Engineer: The target is a glycoside hydrolase family 73 protein from Thiolapillus sp., possibly a single domain of it.

Target sequence: MQEPNYVEKKPEPKLSKPGNPEAFTSFMFIAFGSWLTREGFDPKIVIAQSALETGWGRHTPGHNLFGIKSYHEDHMGTKKLVTTEVVNDREVHALAEFSSPNSFDASVRAYIHLIKHTRRYRHIMELLKGLPATAENAEKYITAVHDAGYSTDPKYVIKAMGCYNRVSSIIDSMVN

Starting minibinder: MDLAKLTEEEQRRYIEELSKSEADVMKLFQDFWENYKGDVKSPGFKNVLKVFVQVGLKIQARQ

Modelled complex:
């Protein structure tokens, strides 16, 4: 029987302030890089998005690496569950993974579900299918998720690409 | 043991000896990460991170 990934939450080490980009990037890459690649993602992009969200690991309340919520709120204050946008009905399970992950694995799983299985985002993986993992294609991905509503920050693409370039430099320095 | 105080060659030998699979690398890394009390900006700590990444990739390449 294969031992599962470590799911028990332990106090996360406080990375040095303002967060340590090398430590955060290495942690994410070691823990999730292969998994993200197998799911069709460029791990550098996903790490960059979490770096932007968490301040390079300085703040990760409830293991939520991506700041994902279980709902969207419209102008009328009406909350619409994220799971009502998925191709399949997985409302209860998806809510638990999106809003209150019990581990970093659960947070990464919620990210994968959000991008691959909700109406807002599922076209994006198809648009970039088979393209090389370049900065140009990373920007196309980040722009597409932003246009789909991933962040309300009008500067999201600029900020996420800044993190991407830093993540890419760190990983390149480690693998050579 | 504080891996960050070892040379890069010693770190690599230690980590490679204890890591036969990706799961071994992750477990060993998590143990190091959770128990490390030193300076996360030190050259030794940065070397440990680099060695874990390289060993993980090497094991992945062997499949």
């Amino acid at each position: 029987m294969q031992e599962p990934n470590y799911v028990e939450k332990k106090p996360e080490p406080k990375l040095s302030k303002p967060g340590n980009p090398e430590a955060f990037t290495s942690f994410m890459f070691i823990a999730f890089g292969s998994w993200l690649t197998r799911e069709g993602f460029d791990p550098k992009i996903v790490i960059a998005q979490s770096a932007l969200e968490t301040g390079w690991g300085r703040h990760t309340p409830g293991h939520n690496l991506f700041g994902i919520k279980s709902y969207h709120e419209d102008h009328m204050g009406t909350k619409k569950l994220v799971t009502t946008e998925v191709v399949n009905d997985r409302e209860v399970h998806a809510l638990a993974e999106f809003s209150s992950p019990n581990s970093f694995d659960a947070s990464v799983r919620a990210y994968i579900h959000l991008i691959k299985h909700t109406r807002r985002y599922r076209h994006i993986m198809e648009l970039l299918k088979g393209l090389p993992a370049t900065a140009e294609n990373a920007e196309k991905y980040i722009t597409a998720v932003h246009d789909a509503g991933y962040s309300t920050d009008p500067k999201y693409v600029i900020k996420a690409m800044g993190c991407y370039n830093r993540v890419s430099s760190i990983i390149d320095s480690m693998v050579n | 043991m504080d891996l960050a105080k070892l040379t890069e060659e010693e770190q690599r030998r230690y980590i490679e000896e204890l890591s036969k699979s990706e799961a071994d690398v992750m477990k060993l890394f998590q143990d190091f990460w959770e128990n490390y009390k030193g300076d996360v900006k030190s050259p030794g700590f940065k070397n440990v991170l680099k060695v874990f990444v390289q060993v993980g990739l090497k094991i992945q390449a062997r499949q």

Analyst: All structures and outcomes here come from comparing computed models, not from measurements.

Engineer: The binder's A23, in helix 2, has no steady target contact. Assume A23D is introduced. Is binding predicted to drop?

Analyst: No, it's predicted to rise, making this the best design so far. D23 only grazes target K10, though their opposite charges may help. Binder M26 also gains contact with target F27.

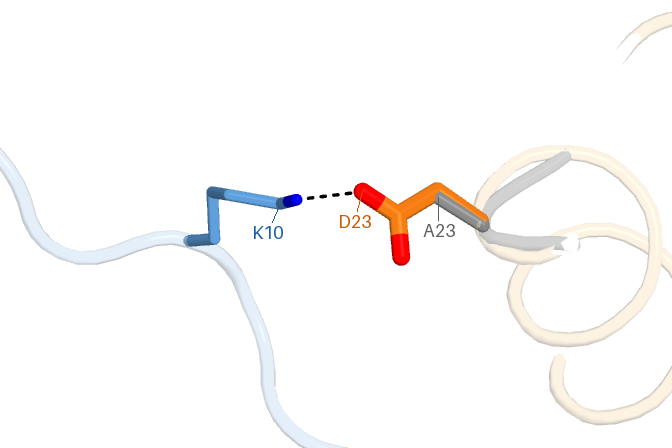
A23D near target K10, with the old binder laid onto the new pose (old side chain gray, new orange, target residues blue). These views use one predicted model apiece and draw its polar contacts as dashes; some don't hold up in repeat predictions, and the text doesn't count them.

Engineer: Binder F29, in helix 2, rests against target S26, F27 and I30. Should I prioritize F29Y?

Analyst: No, predicted binding falls. Y29 keeps F27 and I30 and hydrogen-bonds to target S26 and the A23 backbone. Those bonds may not repay the cost of burying a hydroxyl.

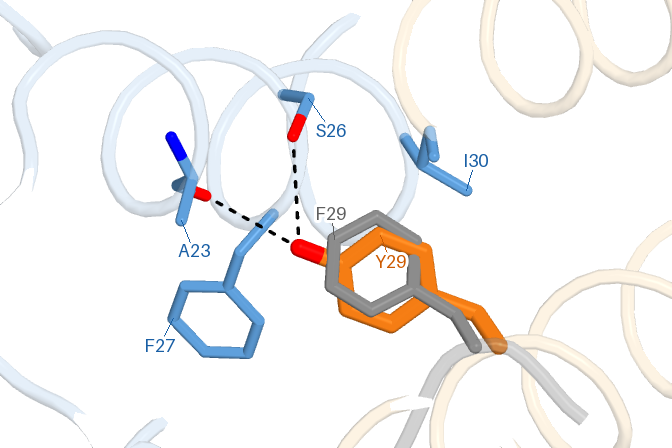
F29Y with target A23, S26, F27 and I30.

Engineer: Binder E22, in helix 2, makes no lasting contact. Is E22W predicted to be better, worse or the same as the best design so far?

Analyst: Much worse. W22 reaches target I30, but binder Q60 loses its hydrogen bond to that residue's backbone. The bulky ring may disturb how the helices sit.

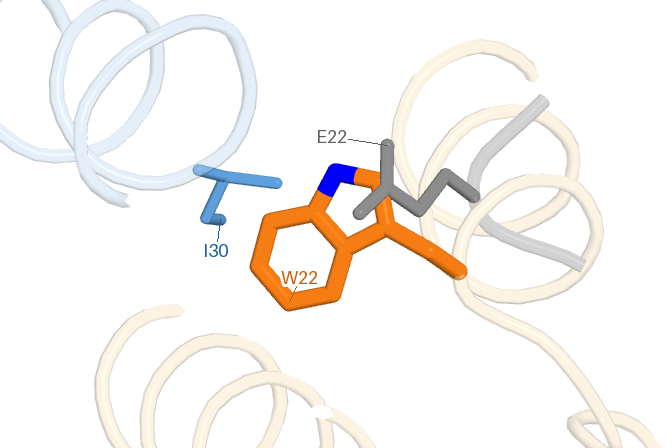
E22W with target I30.

Engineer: Binder W33, in helix 2, lies against target S16, N20 and A23. Would W33D lower predicted binding?

Analyst: Yes, sharply. D33 hydrogen-bonds to target S16 and K17 but loses N20 and A23. A small charged group probably cannot replace the ring's broad surface.

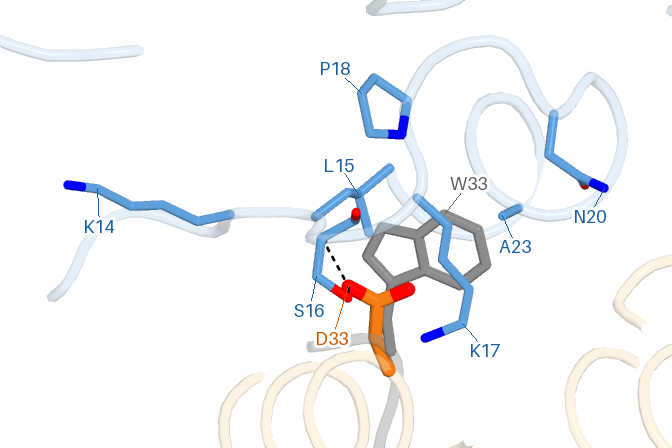
W33D with target K14 through P18, N20 and A23.

Engineer: Back to binder F29, against target S26, F27 and I30. Does F29W deserve priority?

Analyst: Yes, predicted binding rises, and we carry it forward. W29 contacts target P13, L15, A23 and F27 and hydrogen-bonds to S26. The larger ring seems to bridge the target's loop and helix.

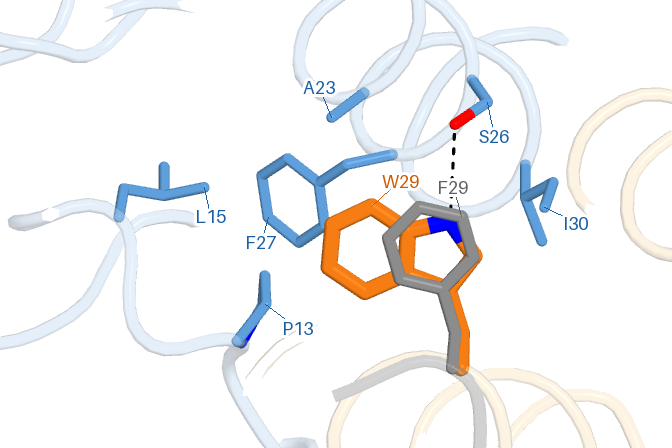
F29W with target P13, L15, A23, S26, F27 and I30.

Engineer: Binder K46, in helix 3, forms a salt bridge with target E22. How does K46F compare in the predictions?

Analyst: Better, so it joins A23D and F29W. F46 still touches target E22 and adds S173 and M174. Covering that methionine probably outweighs a salt bridge that must compete with water.

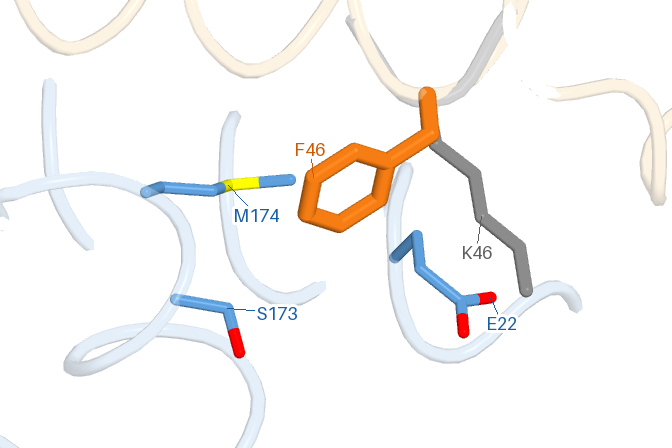
K46F with target E22, S173 and M174.

Engineer: Binder M26, in helix 2, nestles against target P11, F27 and I30. With M26Y, is binding expected to drop?

Analyst: Yes, steeply. Y26 keeps P11 and F27 but trades I30 for A31, and binder Q60 loses its bond to I30. A flexible methionine may fit where a rigid ring cannot.

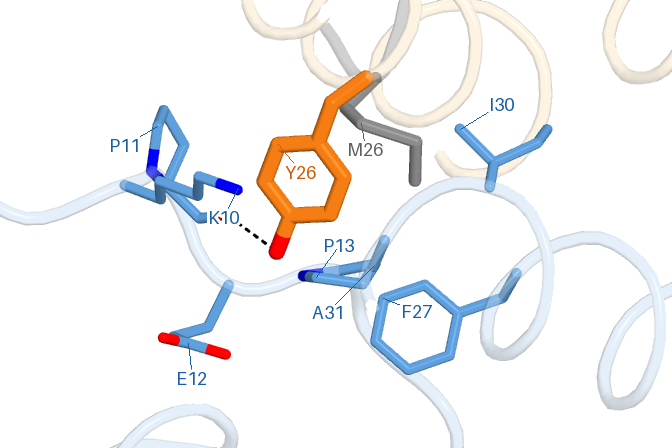
M26Y with target K10 through P13, F27, I30 and A31.

Engineer: Binder W33 now hydrogen-bonds with target K14 and K17 and covers K17, N20 and A23. Should I prioritize W33Q?

Analyst: No, predicted binding falls heavily. The complex cannot be modelled reliably, so new contacts are unknown. As with aspartate, losing the large ring is the likely cause.

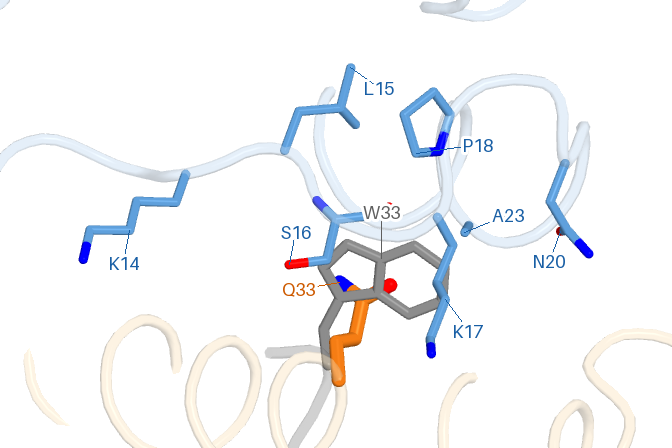
W33Q with target K14 through P18, N20 and A23.

Engineer: Binder Q60, in helix 3, hydrogen-bonds to the backbone of target I30. Is Q60V predicted to be better, worse or the same?

Analyst: Worse. V60 touches target S34, but its side chain cannot make that hydrogen bond, which plausibly secures this end of the helix.

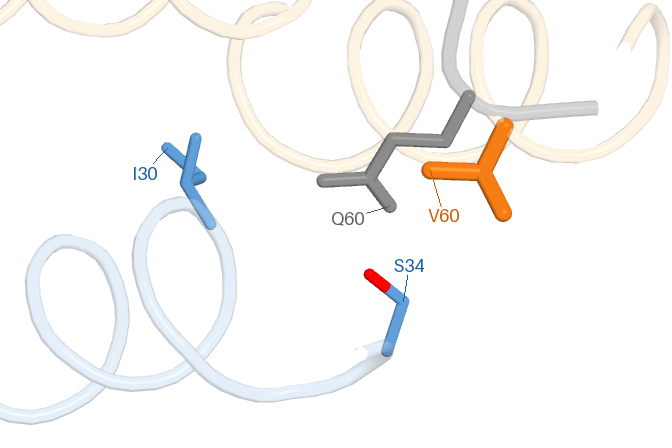
Q60V with target I30 and S34.

Engineer: Binder E22 now just brushes target I30. Suppose we introduce E22Q. Does predicted binding drop?

Analyst: No, it stays about level, so we keep E22. Q22 hydrogen-bonds to the I30 backbone, while binder V25 and L57 lose contact with target I30 and V175, respectively. These changes may cancel.

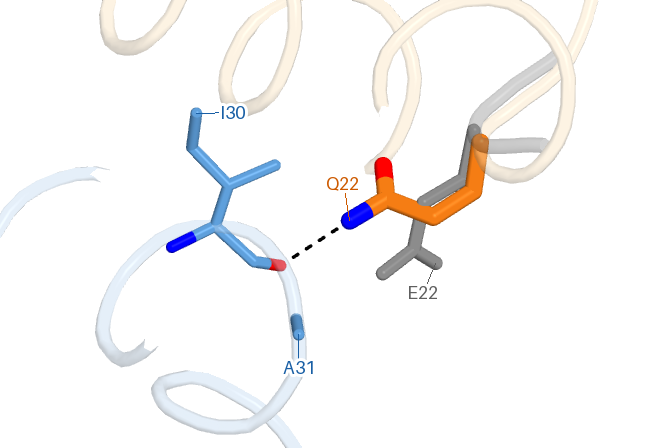
E22Q with target I30 and A31.

Engineer: Binder F45, in helix 3, touches target N20. Is F45W one to prioritize?

Analyst: No, binding is predicted to be far weaker. W45 meets target A23 instead of N20. The larger ring may crowd this spot, though that swap alone hardly explains the loss.

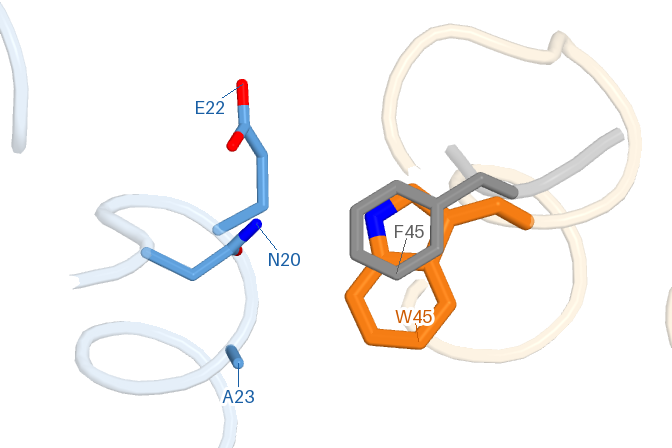
F45W with target N20, E22 and A23.

Engineer: Binder W29 contacts target L15, A23 and F27 and hydrogen-bonds to S26. How is the reversion W29F predicted to compare?

Analyst: Worse. F29 touches target A23, S26 and F27 but loses L15 and the hydrogen bond. Since tyrosine also bonded to S26 without benefit, tryptophan's reach to the loop probably matters.

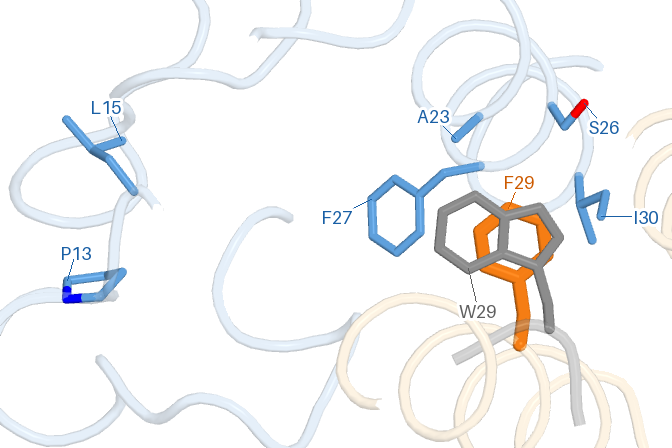
W29F with target P13, L15, A23, S26, F27 and I30.

Engineer: Binder L49, in helix 3, sits against target E22, A23 and M174. Assume L49K. Is binding predicted to drop?

Analyst: Yes, greatly, and no dependable pose emerges. Despite the nearby glutamate, lysine probably puts a charge where close nonpolar packing is needed.

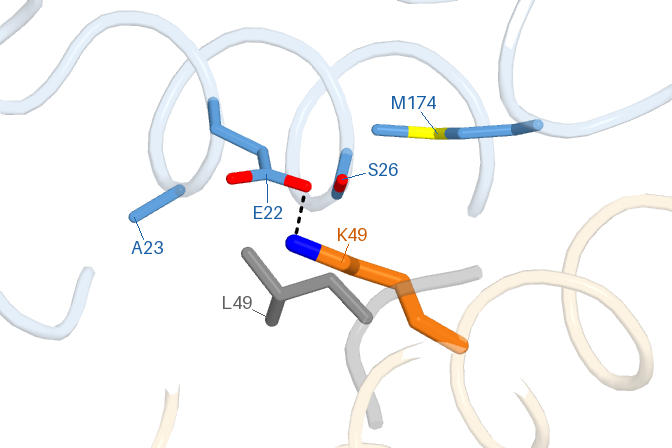
L49K with target E22, A23, S26 and M174.

Engineer: Binder W33 still holds target K14, K17, N20 and A23. Should I put W33L high on my list?

Analyst: No, predicted binding falls, though less than with the polar replacements. L33 touches target S16 and K17 and keeps the backbone bond to K17, but loses K14, N20 and A23. Nonpolar bulk apparently replaces only part of what tryptophan offers.

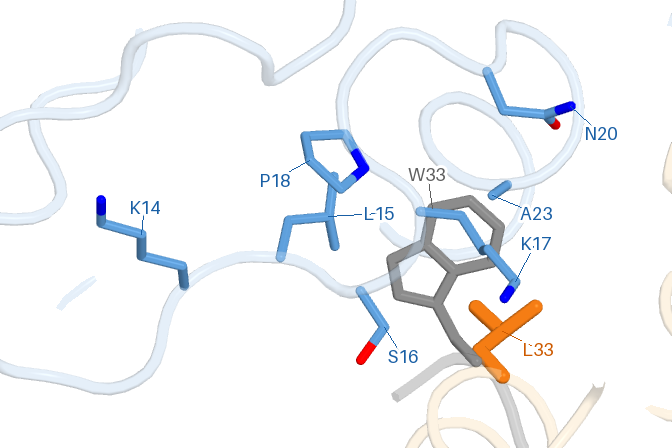
W33L with target K14 through P18, N20 and A23.

Engineer: Binder K50, in helix 3, leans on target M174. Is K50Y predicted to be better, worse or the same?

Analyst: Far worse. Its placement is too uncertain to read contacts from. Perhaps lysine's slender chain fits beside M174 where a ring has no room.

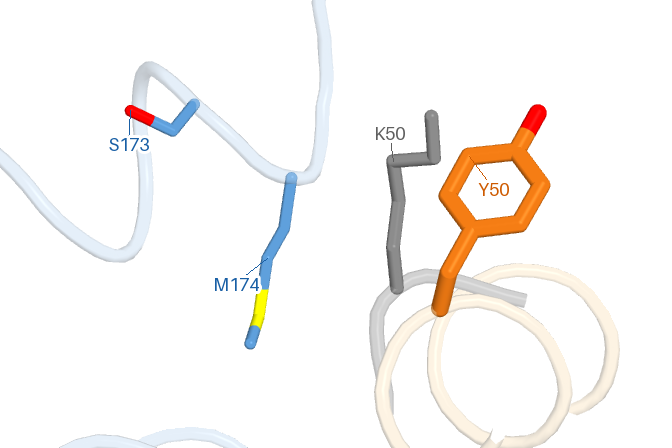
K50Y laid onto the earlier design's pose, with target S173 and M174.

Engineer: Binder N35, in helix 2, has no steady target contact. Would N35Q reduce predicted binding?

Analyst: Yes, by a lot. Q35 makes no steady contact either, yet the binder docks differently. The contacts don't explain why.

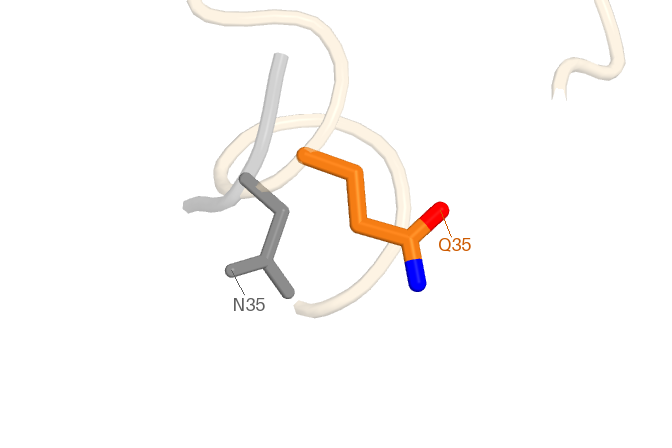
N35Q, with the old binder laid onto the new pose and no target residue close enough to draw.

Engineer: Binder F52, in helix 3, only skims target I30. Should I prioritize F52Y?

Analyst: No, predicted binding falls sharply. Y52 has no stable target contact, and binder W29 and W33 lose their hydrogen bonds to target S26 and K17, respectively. The hydroxyl may upset the binder's own packing, shifting both tryptophans.

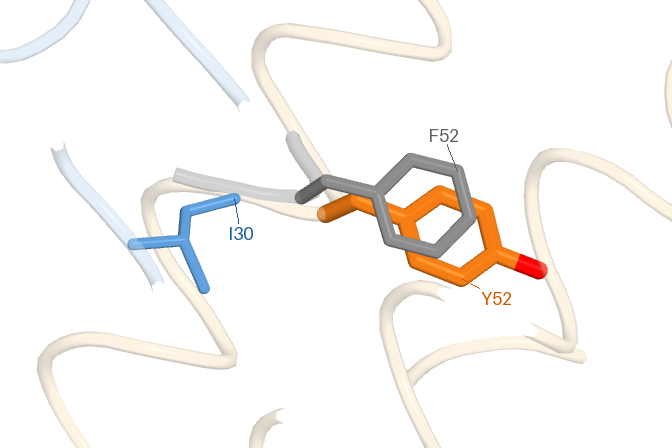
F52Y with target I30.

Engineer: Binder Q30, in helix 2, touches target P13. Where do the predictions place Q30I against the best design so far?

Analyst: About level, so Q30 stays. The isoleucine spans target P11, E12 and P13, while binder V25 loses target I30. Extra contact with this loop may merely offset that loss.

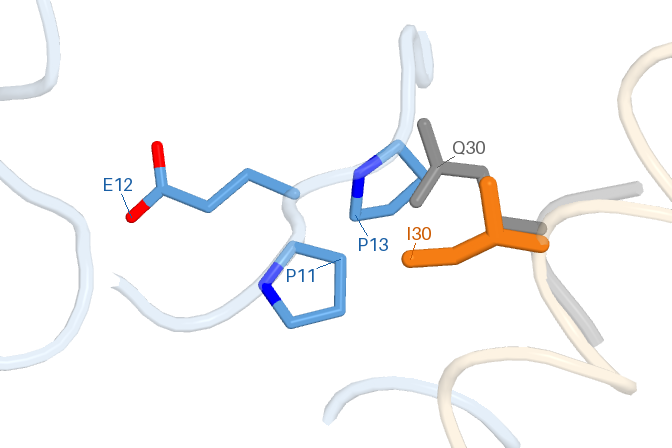
Q30I with target P11, E12 and P13.

Engineer: Which design is best overall?

Analyst: A23D+F29W+K46F, which has a confidently modelled interface and is predicted to bind far better than the start.

Final sequence: MDLAKLTEEEQRRYIEELSKSEDDVMKLWQDFWENYKGDVKSPGFFNVLKVFVQVGLKIQARQ

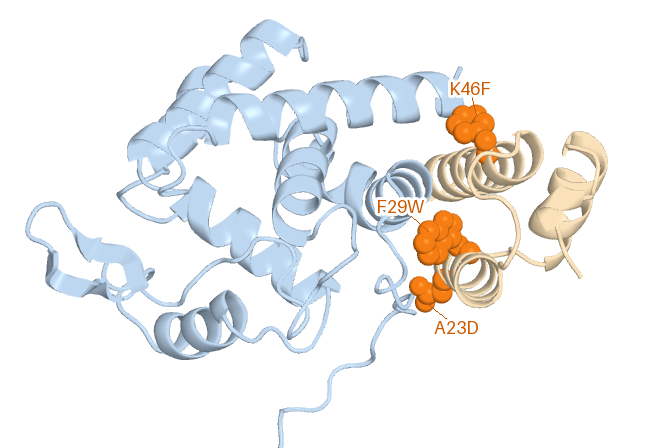
The final complex, with the target pale blue, the binder pale orange and side chains that differ from the start as orange spheres.

Engineer: What does this target want from a binder?

Analyst: The predictions favor closely fitted nonpolar side chains on two helices, supported by hydrogen bonds. In binder helix 2, they favor tryptophan at 29, linking target L15 to S26 and F27, and at 33, against the K14 to N20 loop. Flexible methionine at 26 suits target F27 and I30, and aspartate at 23 may complement target K10.

In binder helix 3, they favor phenylalanine at 46, leucine at 49 and lysine at 50 around target M174, phenylalanine at 45 beside target N20, and glutamine at 60 for the target's I30 backbone. Binder V53, Q54 and L57 also contact the target's C-terminal end, but their preferences are untested.

The predictions argue against smaller residues at binder 33, lysine at 49, tryptophan at 22 or 45, and tyrosine at 26, 29, 50 or 52. They also favor keeping N35, although it has no steady contact. Added contacts alone don't reliably improve predicted binding.